The starting design was a 77-residue minibinder that laid two helices against the chemotaxis protein CheW from Leptospiraceae. All binding effects described here were predicted from computed structures, and nothing was measured.

Target sequence: MSSEIDHQYILFSLGDEEYAIPISLVDEIIKIHNLIRIPKAKTYFAGIMDIRGKVVKMVDLAIKLTVPREGEMAYDRAIVVKVSGQSVGIIVDKVANVVLFPPESINPPPPSVKGISGRYITGIGKKDDRFIIIIDVEKILGTEELTELGNNVG

Starting binder sequence: NNEKYKYSEEFLEQVLEFLQEIVLELIEDEELSEEEVKEIAQELLDIAAELFISNGKPELYQEFIDFLIEKGLIPPQ

Modelled complex:
């Protein structure tokens, strides 16, 4: 039996486009303060942050997905998600609201959208007259976090 | 002078572990020269100094120094 959470998504923006992730993956939405930068890290690895005494890795999602931005962006908000038992902060440009996307309202992902590989896209939802790119944050953040500080695991 | 403690001890201890893990991955990275690993380790040491000393935990800074000395990345003092 599907729960209401299974159909709820948090909307956010990267550049001029709107994206969504399942609310069931979201631990909290935070304002970014005191980001600790790590030298020689991948460009999308923004650093680490203190969240209630825990070290949380912070990922610049626009850089990770190669989404263009206008000018310099100051980090403002992150969505903390739980992926493979770990909390990761995904930095977004703006956080909007929660919306409902029943499965039948989600169209299959195309091969790519705005340069983003379809393997990272769960589907395309529609809200009012806007199309929302539903991304698979678990695939985006999966095992690659173990290699962010080097070239490989072993 | 309670304003000196910006981060909790719990967080700073986890940062020490995180920095040590970074160093271990750098040592094992086949594409990095020994010189490059030492340069990155020095940058990590600068971060550790800012975090641990500024937050009243010089013992954690010394632990990271000792770790880097053990790994041959900085000379013994």
């Amino acid at each position: 039996m599907s729960s209401e959470i299974d159909h709820q998504y948090i909307l956010f923006s990267l550049g001029d486009e709107e994206y969504a992730i399942p609310i069931s993956l979201v631990d909290e939405i935070i304002k970014i303060h005191n980001l600790i930068r790590i030298p020689k890290a991948k460009t999308y690895f923004a650093g680490i942050m203190d969240i209630r005494g825990k070290v949380v890795k912070m990922v610049d999602l626009a850089i990770k997905l190669t989404v263009p931005r206008e000018g310099e962006m100051a980090y403002d908000r992150a969505i903390v998600v739980k992926v493979s038992g770990q909390s990761v902060g995904i930095i977004v440009d703006k956080v909007a609201n929660v919306v409902l996307f029943p499965p039948e309202s989600i169209n299959p992902p195309p091969p790519s959208v705005k340069g983003i590989s379809g393997r990272y896209i769960t589907g395309i939802g529609k809200k009012d007259d806007r199309f929302i790119i539903i991304i698979d944050v678990e695939k985006i953040l999966g095992t690659e976090e173990l290699t962010e500080l080097g070239n490989n695991v072993g | 002078n309670n304003e000196k403690y910006k981060y909790s001890e719990e967080f700073l201890e986890q940062v020490l572990e995180f920095l040590q893990e970074i160093v271990l991955e750098l040592i094992e990275d086949e594409e990095l020269s020994e010189e490059e690993v030492k340069e990155i380790a020095q940058e990590l040491l600068d971060i550790a100094a800012e975090l641990f000393i500024s937050n009243g935990k010089p013992e954690l800074y010394q632990e990271f120094i000792d770790f880097l000395i053990e790994k041959g990345l900085i000379p013994p003092q």

From binder helix 1, F11 lay against target I36, M49, D50 and G53 to V55, Q14 hydrogen-bonded to the target backbone, and F18 met target I38, F45, I48 and K57. Helix 2 ran along the target loop bearing I36, P39 and K40. This design served as the first lead.

The first mutation, E31→D, left the modelled interaction about as strong as before. Neither acid made a lasting target contact from this binder loop, so the shorter side chain probably had little to lose. The lead was unchanged.

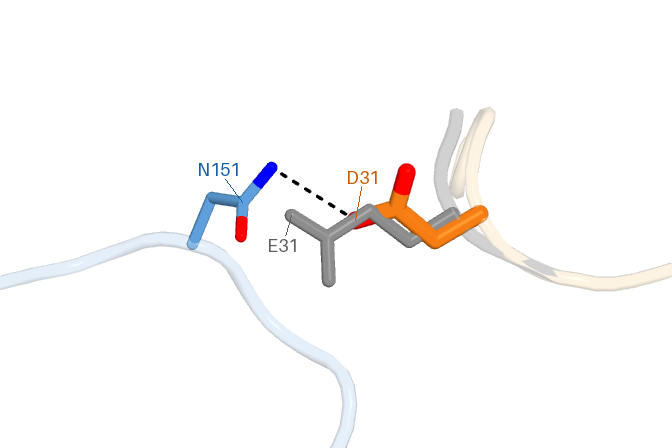
E31→D near target N151, with the old side chain in gray, the new one in orange and target residues in blue. Here and below, any dashes link polar atoms that lie close in one sampled model; the description keeps to bonds found in a majority of the models.

F18→N was predicted to destabilize the complex severely. The helix 1 phenylalanine had covered target I38, F45, I48 and K57, whereas asparagine only grazed V55 and K57. The binder shifted and formed new contacts, including a salt bridge from its E21 to target K57, but these apparently could not replace a ring on a largely hydrophobic patch.

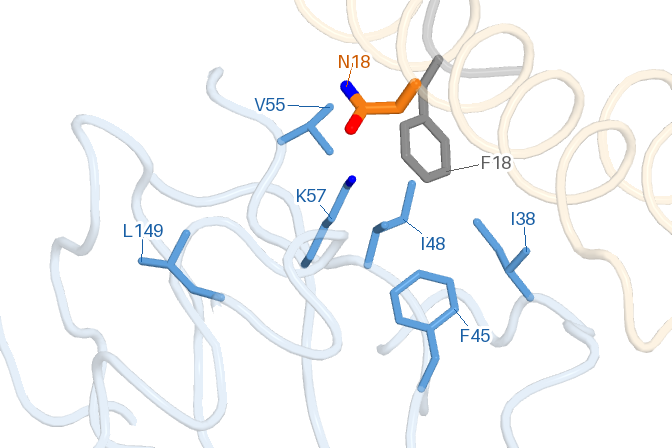
F18→N with target I38, F45, I48, V55 and K57.

With F11→R and E25→D together, the modelled interaction became much weaker. No reliable binding arrangement emerged. Both sites were on helix 1, where F11 had been extensively packed and E25 had only brushed target L149 and G150, but this design could not separate their effects.

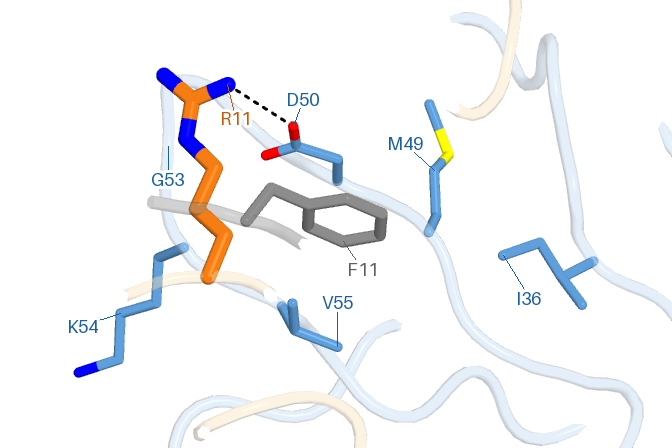
F11→R with target I36, M49, D50 and G53 to V55.

F11→R alone was also predicted to destabilize the complex sharply. The binder's placement was again uncertain, so this mutation sufficed without E25→D. A flexible, charged side chain probably suited the site beside target I36, M49 and V55 poorly, even with acidic D50 nearby.

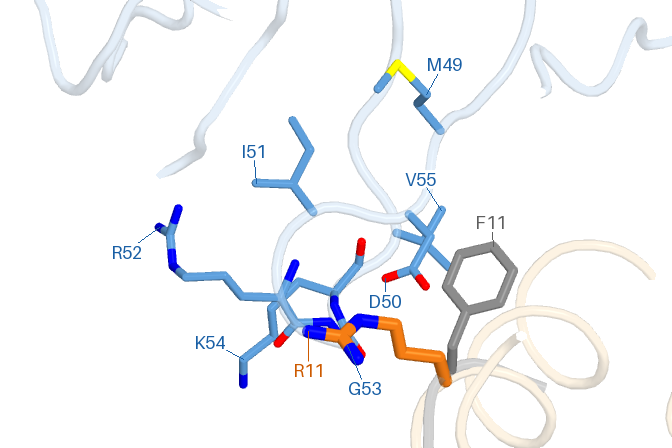
F11→R, laid onto the earlier design's pose, with target M49 to V55.

F11→G made the modelled interaction far weaker. Glycine removed the side chain without adding charge and still gave no dependable pose, suggesting that the ring's packing itself mattered. Glycine may also have loosened the helix. None of the F11 mutations was kept.

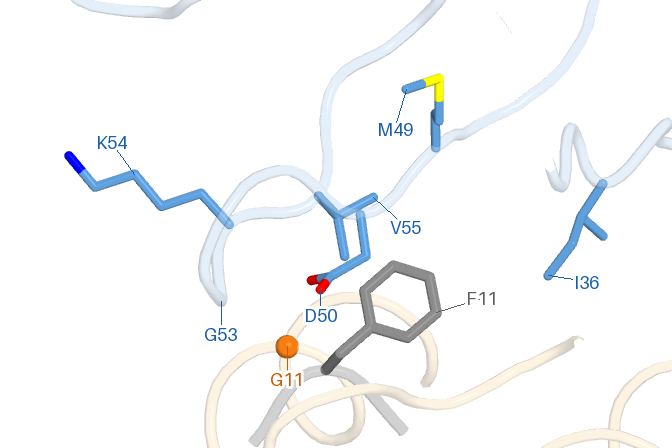
F11→G with target I36, M49, D50 and G53 to V55.

L44→R, on helix 2, was predicted to stabilize the complex. Leucine had touched only target P39. Arginine lay against I38, P39 and G150 and hydrogen-bonded to the backbone of P39, K40 and G150. Its length and hydrogen-bond donors likely let it bridge two target loops, whose backbone carbonyls offered natural acceptors. Binder V15 also picked up target I48, while binder I22 left I38. This design became the current lead.

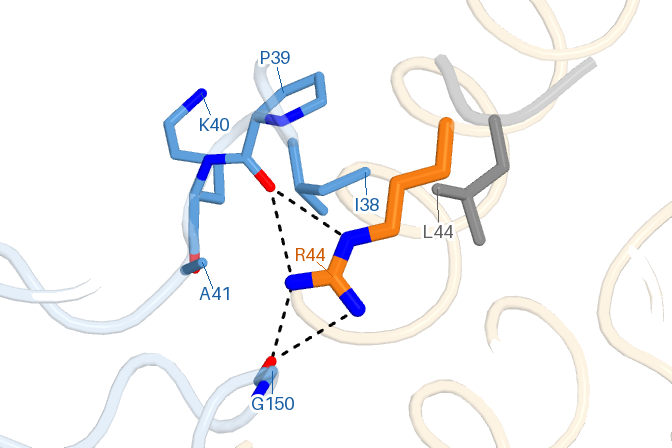
L44→R with target I38 to A41 and G150.

D29→S had no appreciable effect on predicted stability. The binder's loop aspartate had touched and hydrogen-bonded to target N151, which serine scarcely reached. That bond seemed to contribute little, perhaps because water could replace it. The lead retained D29.

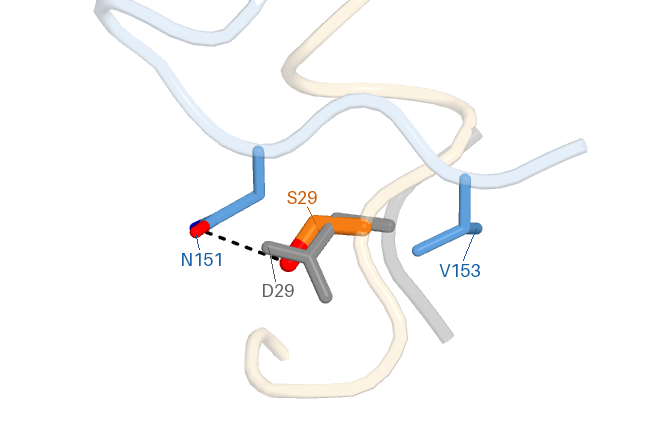
D29→S with target N151 and V153.

The modelled interaction got weaker with E10→I and F18→L, both on helix 1. Isoleucine gave up a salt bridge to target K54, and leucine held only I48 of the phenylalanine's partners. Binder Q14 also lost its hydrogen bond to target G53. Reduced coverage of the hydrophobic patch was a plausible cause, though neither mutation was tested alone, and both were dropped.

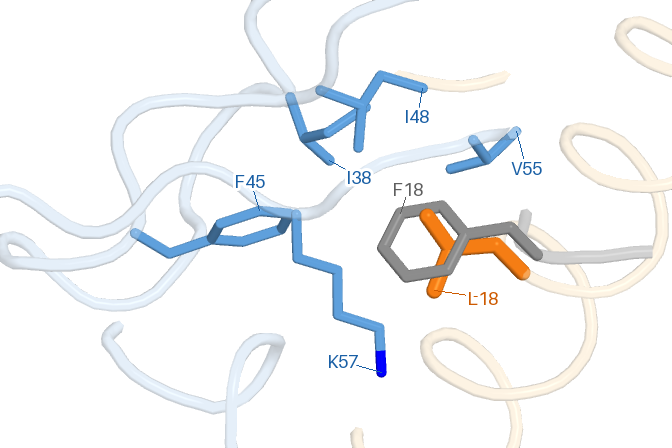
F18→L with target I38, F45, I48, V55 and K57.

F18→E was predicted to destabilize the complex greatly. The binder could no longer be placed with confidence. Despite nearby target K57, a carboxylate was presumably a poor partner for I38, F45 and I48. As with asparagine and leucine, the result was consistent with a need for a broad nonpolar surface here.

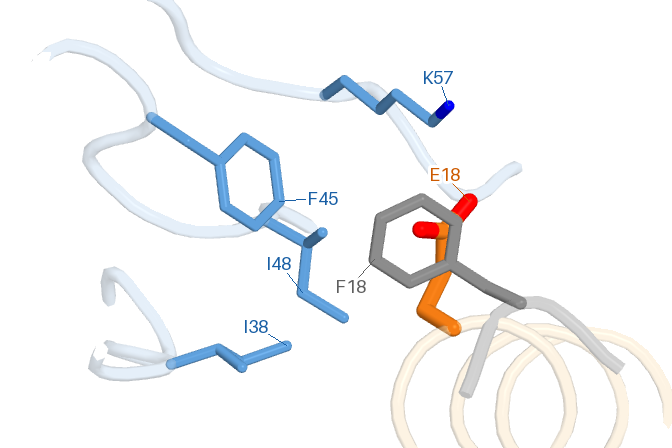
F18→E with target I38, F45, I48 and K57.

I22→Y gave a much weaker modelled interaction. In the current lead this helix 1 isoleucine rested on target G150, while tyrosine reached I38, A41 and F45 instead. Those contacts looked reasonable and did not explain the loss, although the larger ring may have crowded the interface. I22 stayed.

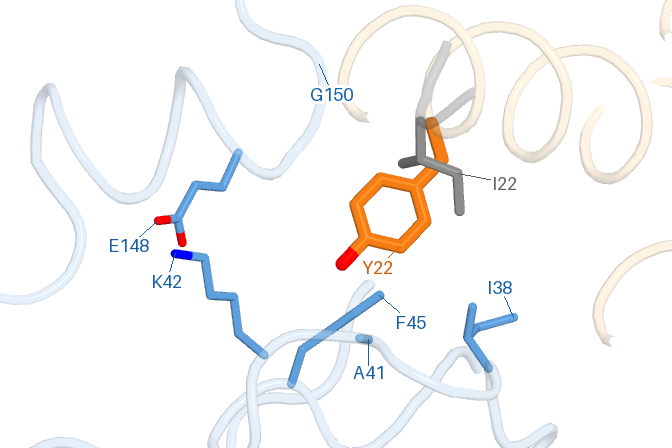
I22→Y with target I38, A41, K42, F45, E148 and G150.

Combining L26→T on helix 1 with I40→L on helix 2 was predicted to destabilize the complex heavily. No trustworthy pose remained. Binder L26 had only skimmed target G150 and N151, and binder I40 had leaned on target K40. Such modest contacts did not account for the result. Packing between the binder's helices may have suffered, but neither mutation could be singled out.

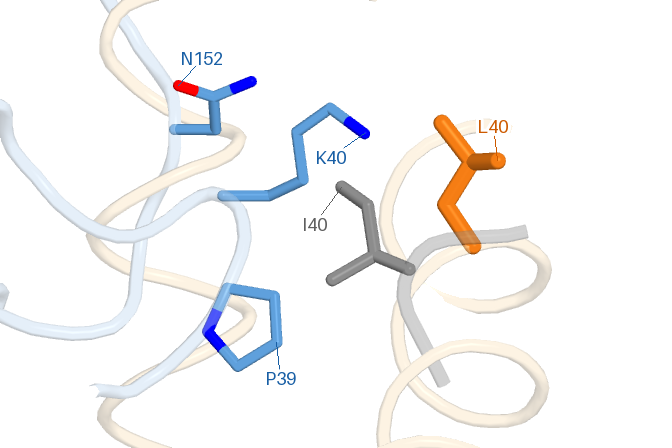
I40→L, laid onto the earlier design's pose, with target P39, K40 and N152.

Under L26→S and D29→N, the modelled interaction weakened drastically. Neither new residue held a target contact, and the binder moved, separating its K6 from target N34 and its V15 from target I48. Since serine had been tolerated at 29, and both designs with a small polar residue at 26 fared poorly, suspicion fell on the loss of L26, although that was never isolated. Both pairs were discarded.

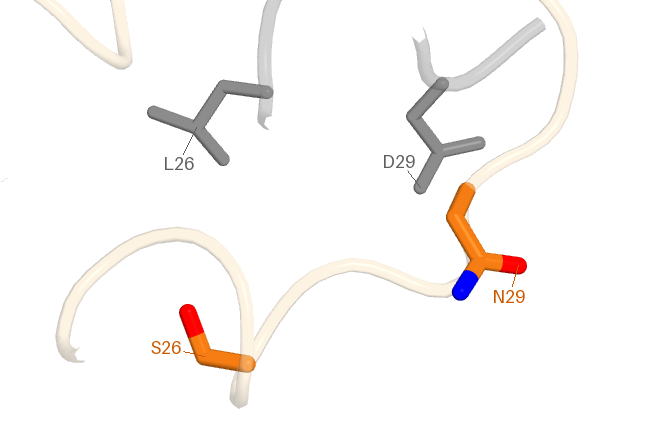
D29→N and L26→S, with the old binder laid onto the new pose and no target residue close enough to draw.

E10→P left predicted stability essentially level. The salt bridge to target K54 disappeared, while binder E25 gained a hydrogen bond to the backbone of target E148. The bridge thus appeared dispensable, and proline may have been tolerated because it sat near the start of helix 1. The lead kept E10.

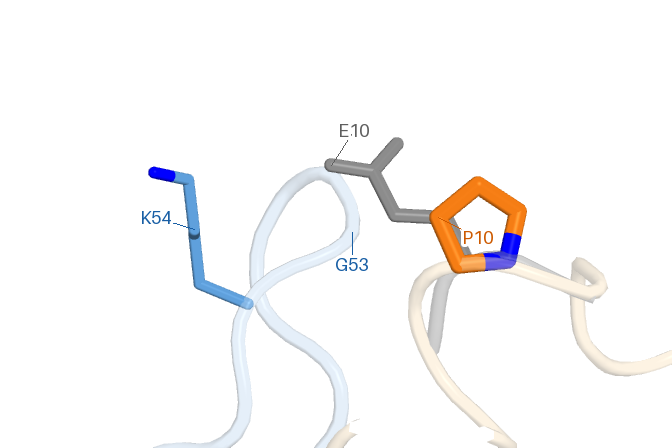
E10→P with target G53 and K54.

The modelled interaction grew stronger with E25→N and I47→V. On helix 1, glutamate had simply rested against target T147, whereas asparagine hydrogen-bonded to its backbone. On helix 2, the smaller valine preserved the contact with target P39. A neutral amide may have suited the backbone beside acidic target E148 better, but the gain could only be assigned to the pair. Both mutations joined R44 in the current lead.

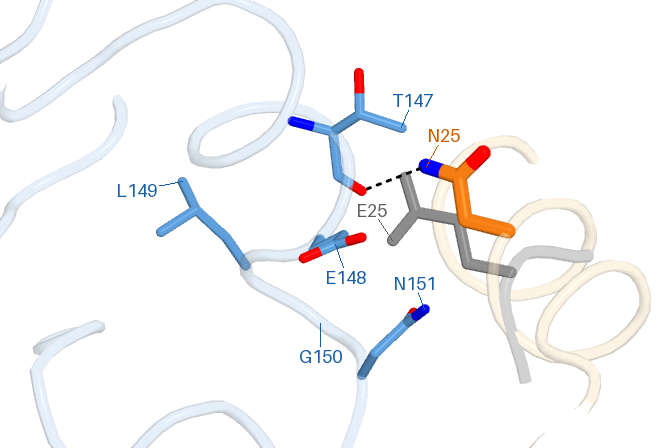
E25→N with target T147 to N151.

The reversion R44→L was predicted to destabilize the complex. Leucine again touched only target P39, and the backbone hydrogen bonds vanished. Binder I22 and L26 moved onto target L149, apparently without making up the difference. This supported the bridging role inferred for arginine, which was retained.

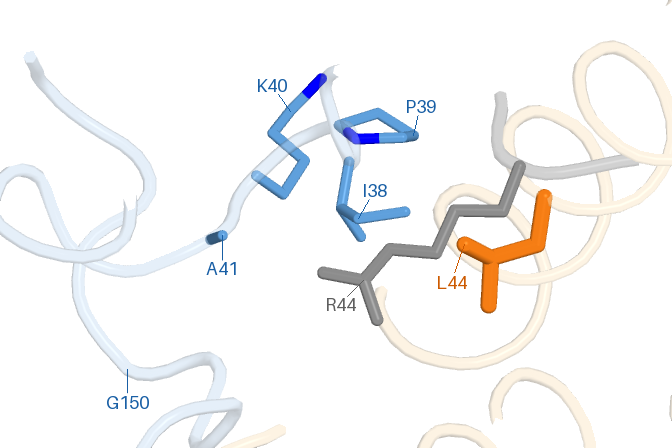
R44→L with target I38 to A41 and G150.

K6→S with L51→V made the modelled interaction neither clearly stronger nor weaker. Serine, in the binder's N-terminal loop, lost the hydrogen bond to target N34, while valine on helix 2 still met target I36. Binder Y5 settled against target H33 and N34, possibly compensating. Neither mutation was adopted.

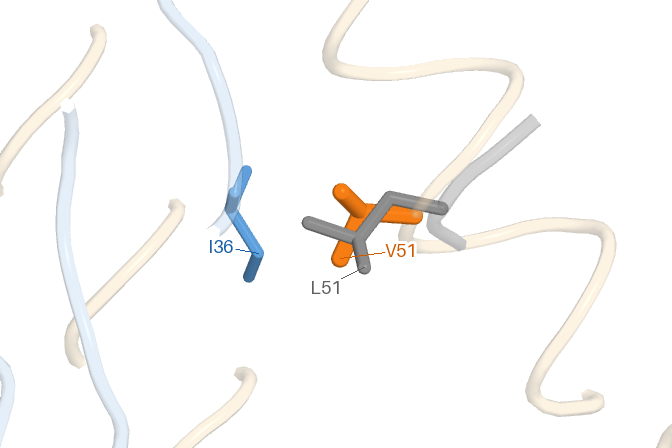
L51→V with target I36.

The best design overall carried E25→N, L44→R and I47→V. Its predicted complex was much more stable than the starting one, with a confidently modelled interface.

Final binder sequence: NNEKYKYSEEFLEQVLEFLQEIVLNLIEDEELSEEEVKEIAQERLDVAAELFISNGKPELYQEFIDFLIEKGLIPPQ

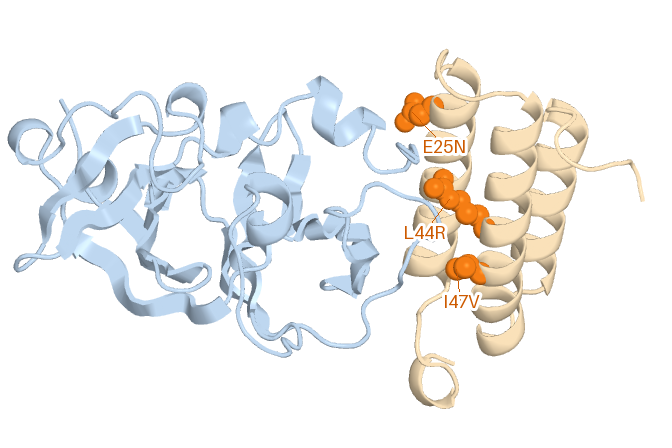
The final complex, with the target in pale blue, the binder in pale orange and side chains that differ from the start as orange spheres.

Overall, the predictions favored phenylalanine at binder position 11, against target I36, M49 and V55, and at 18, against target I38, F45 and I48. Between them, binder Q14 supplied hydrogen bonds to the target backbone, though it was never varied. They also favored arginine at 44, able to reach the backbone of target P39, K40 and G150, and the pairing of an amide at 25 near target T147 with a small hydrophobic residue at 47 on target P39. Binder positions 6, 10, 29, 31 and 51 tolerated some change. The predictions argued against small, polar or charged replacements for either phenylalanine, against tyrosine at 22 and, less certainly, against small polar residues in place of L26.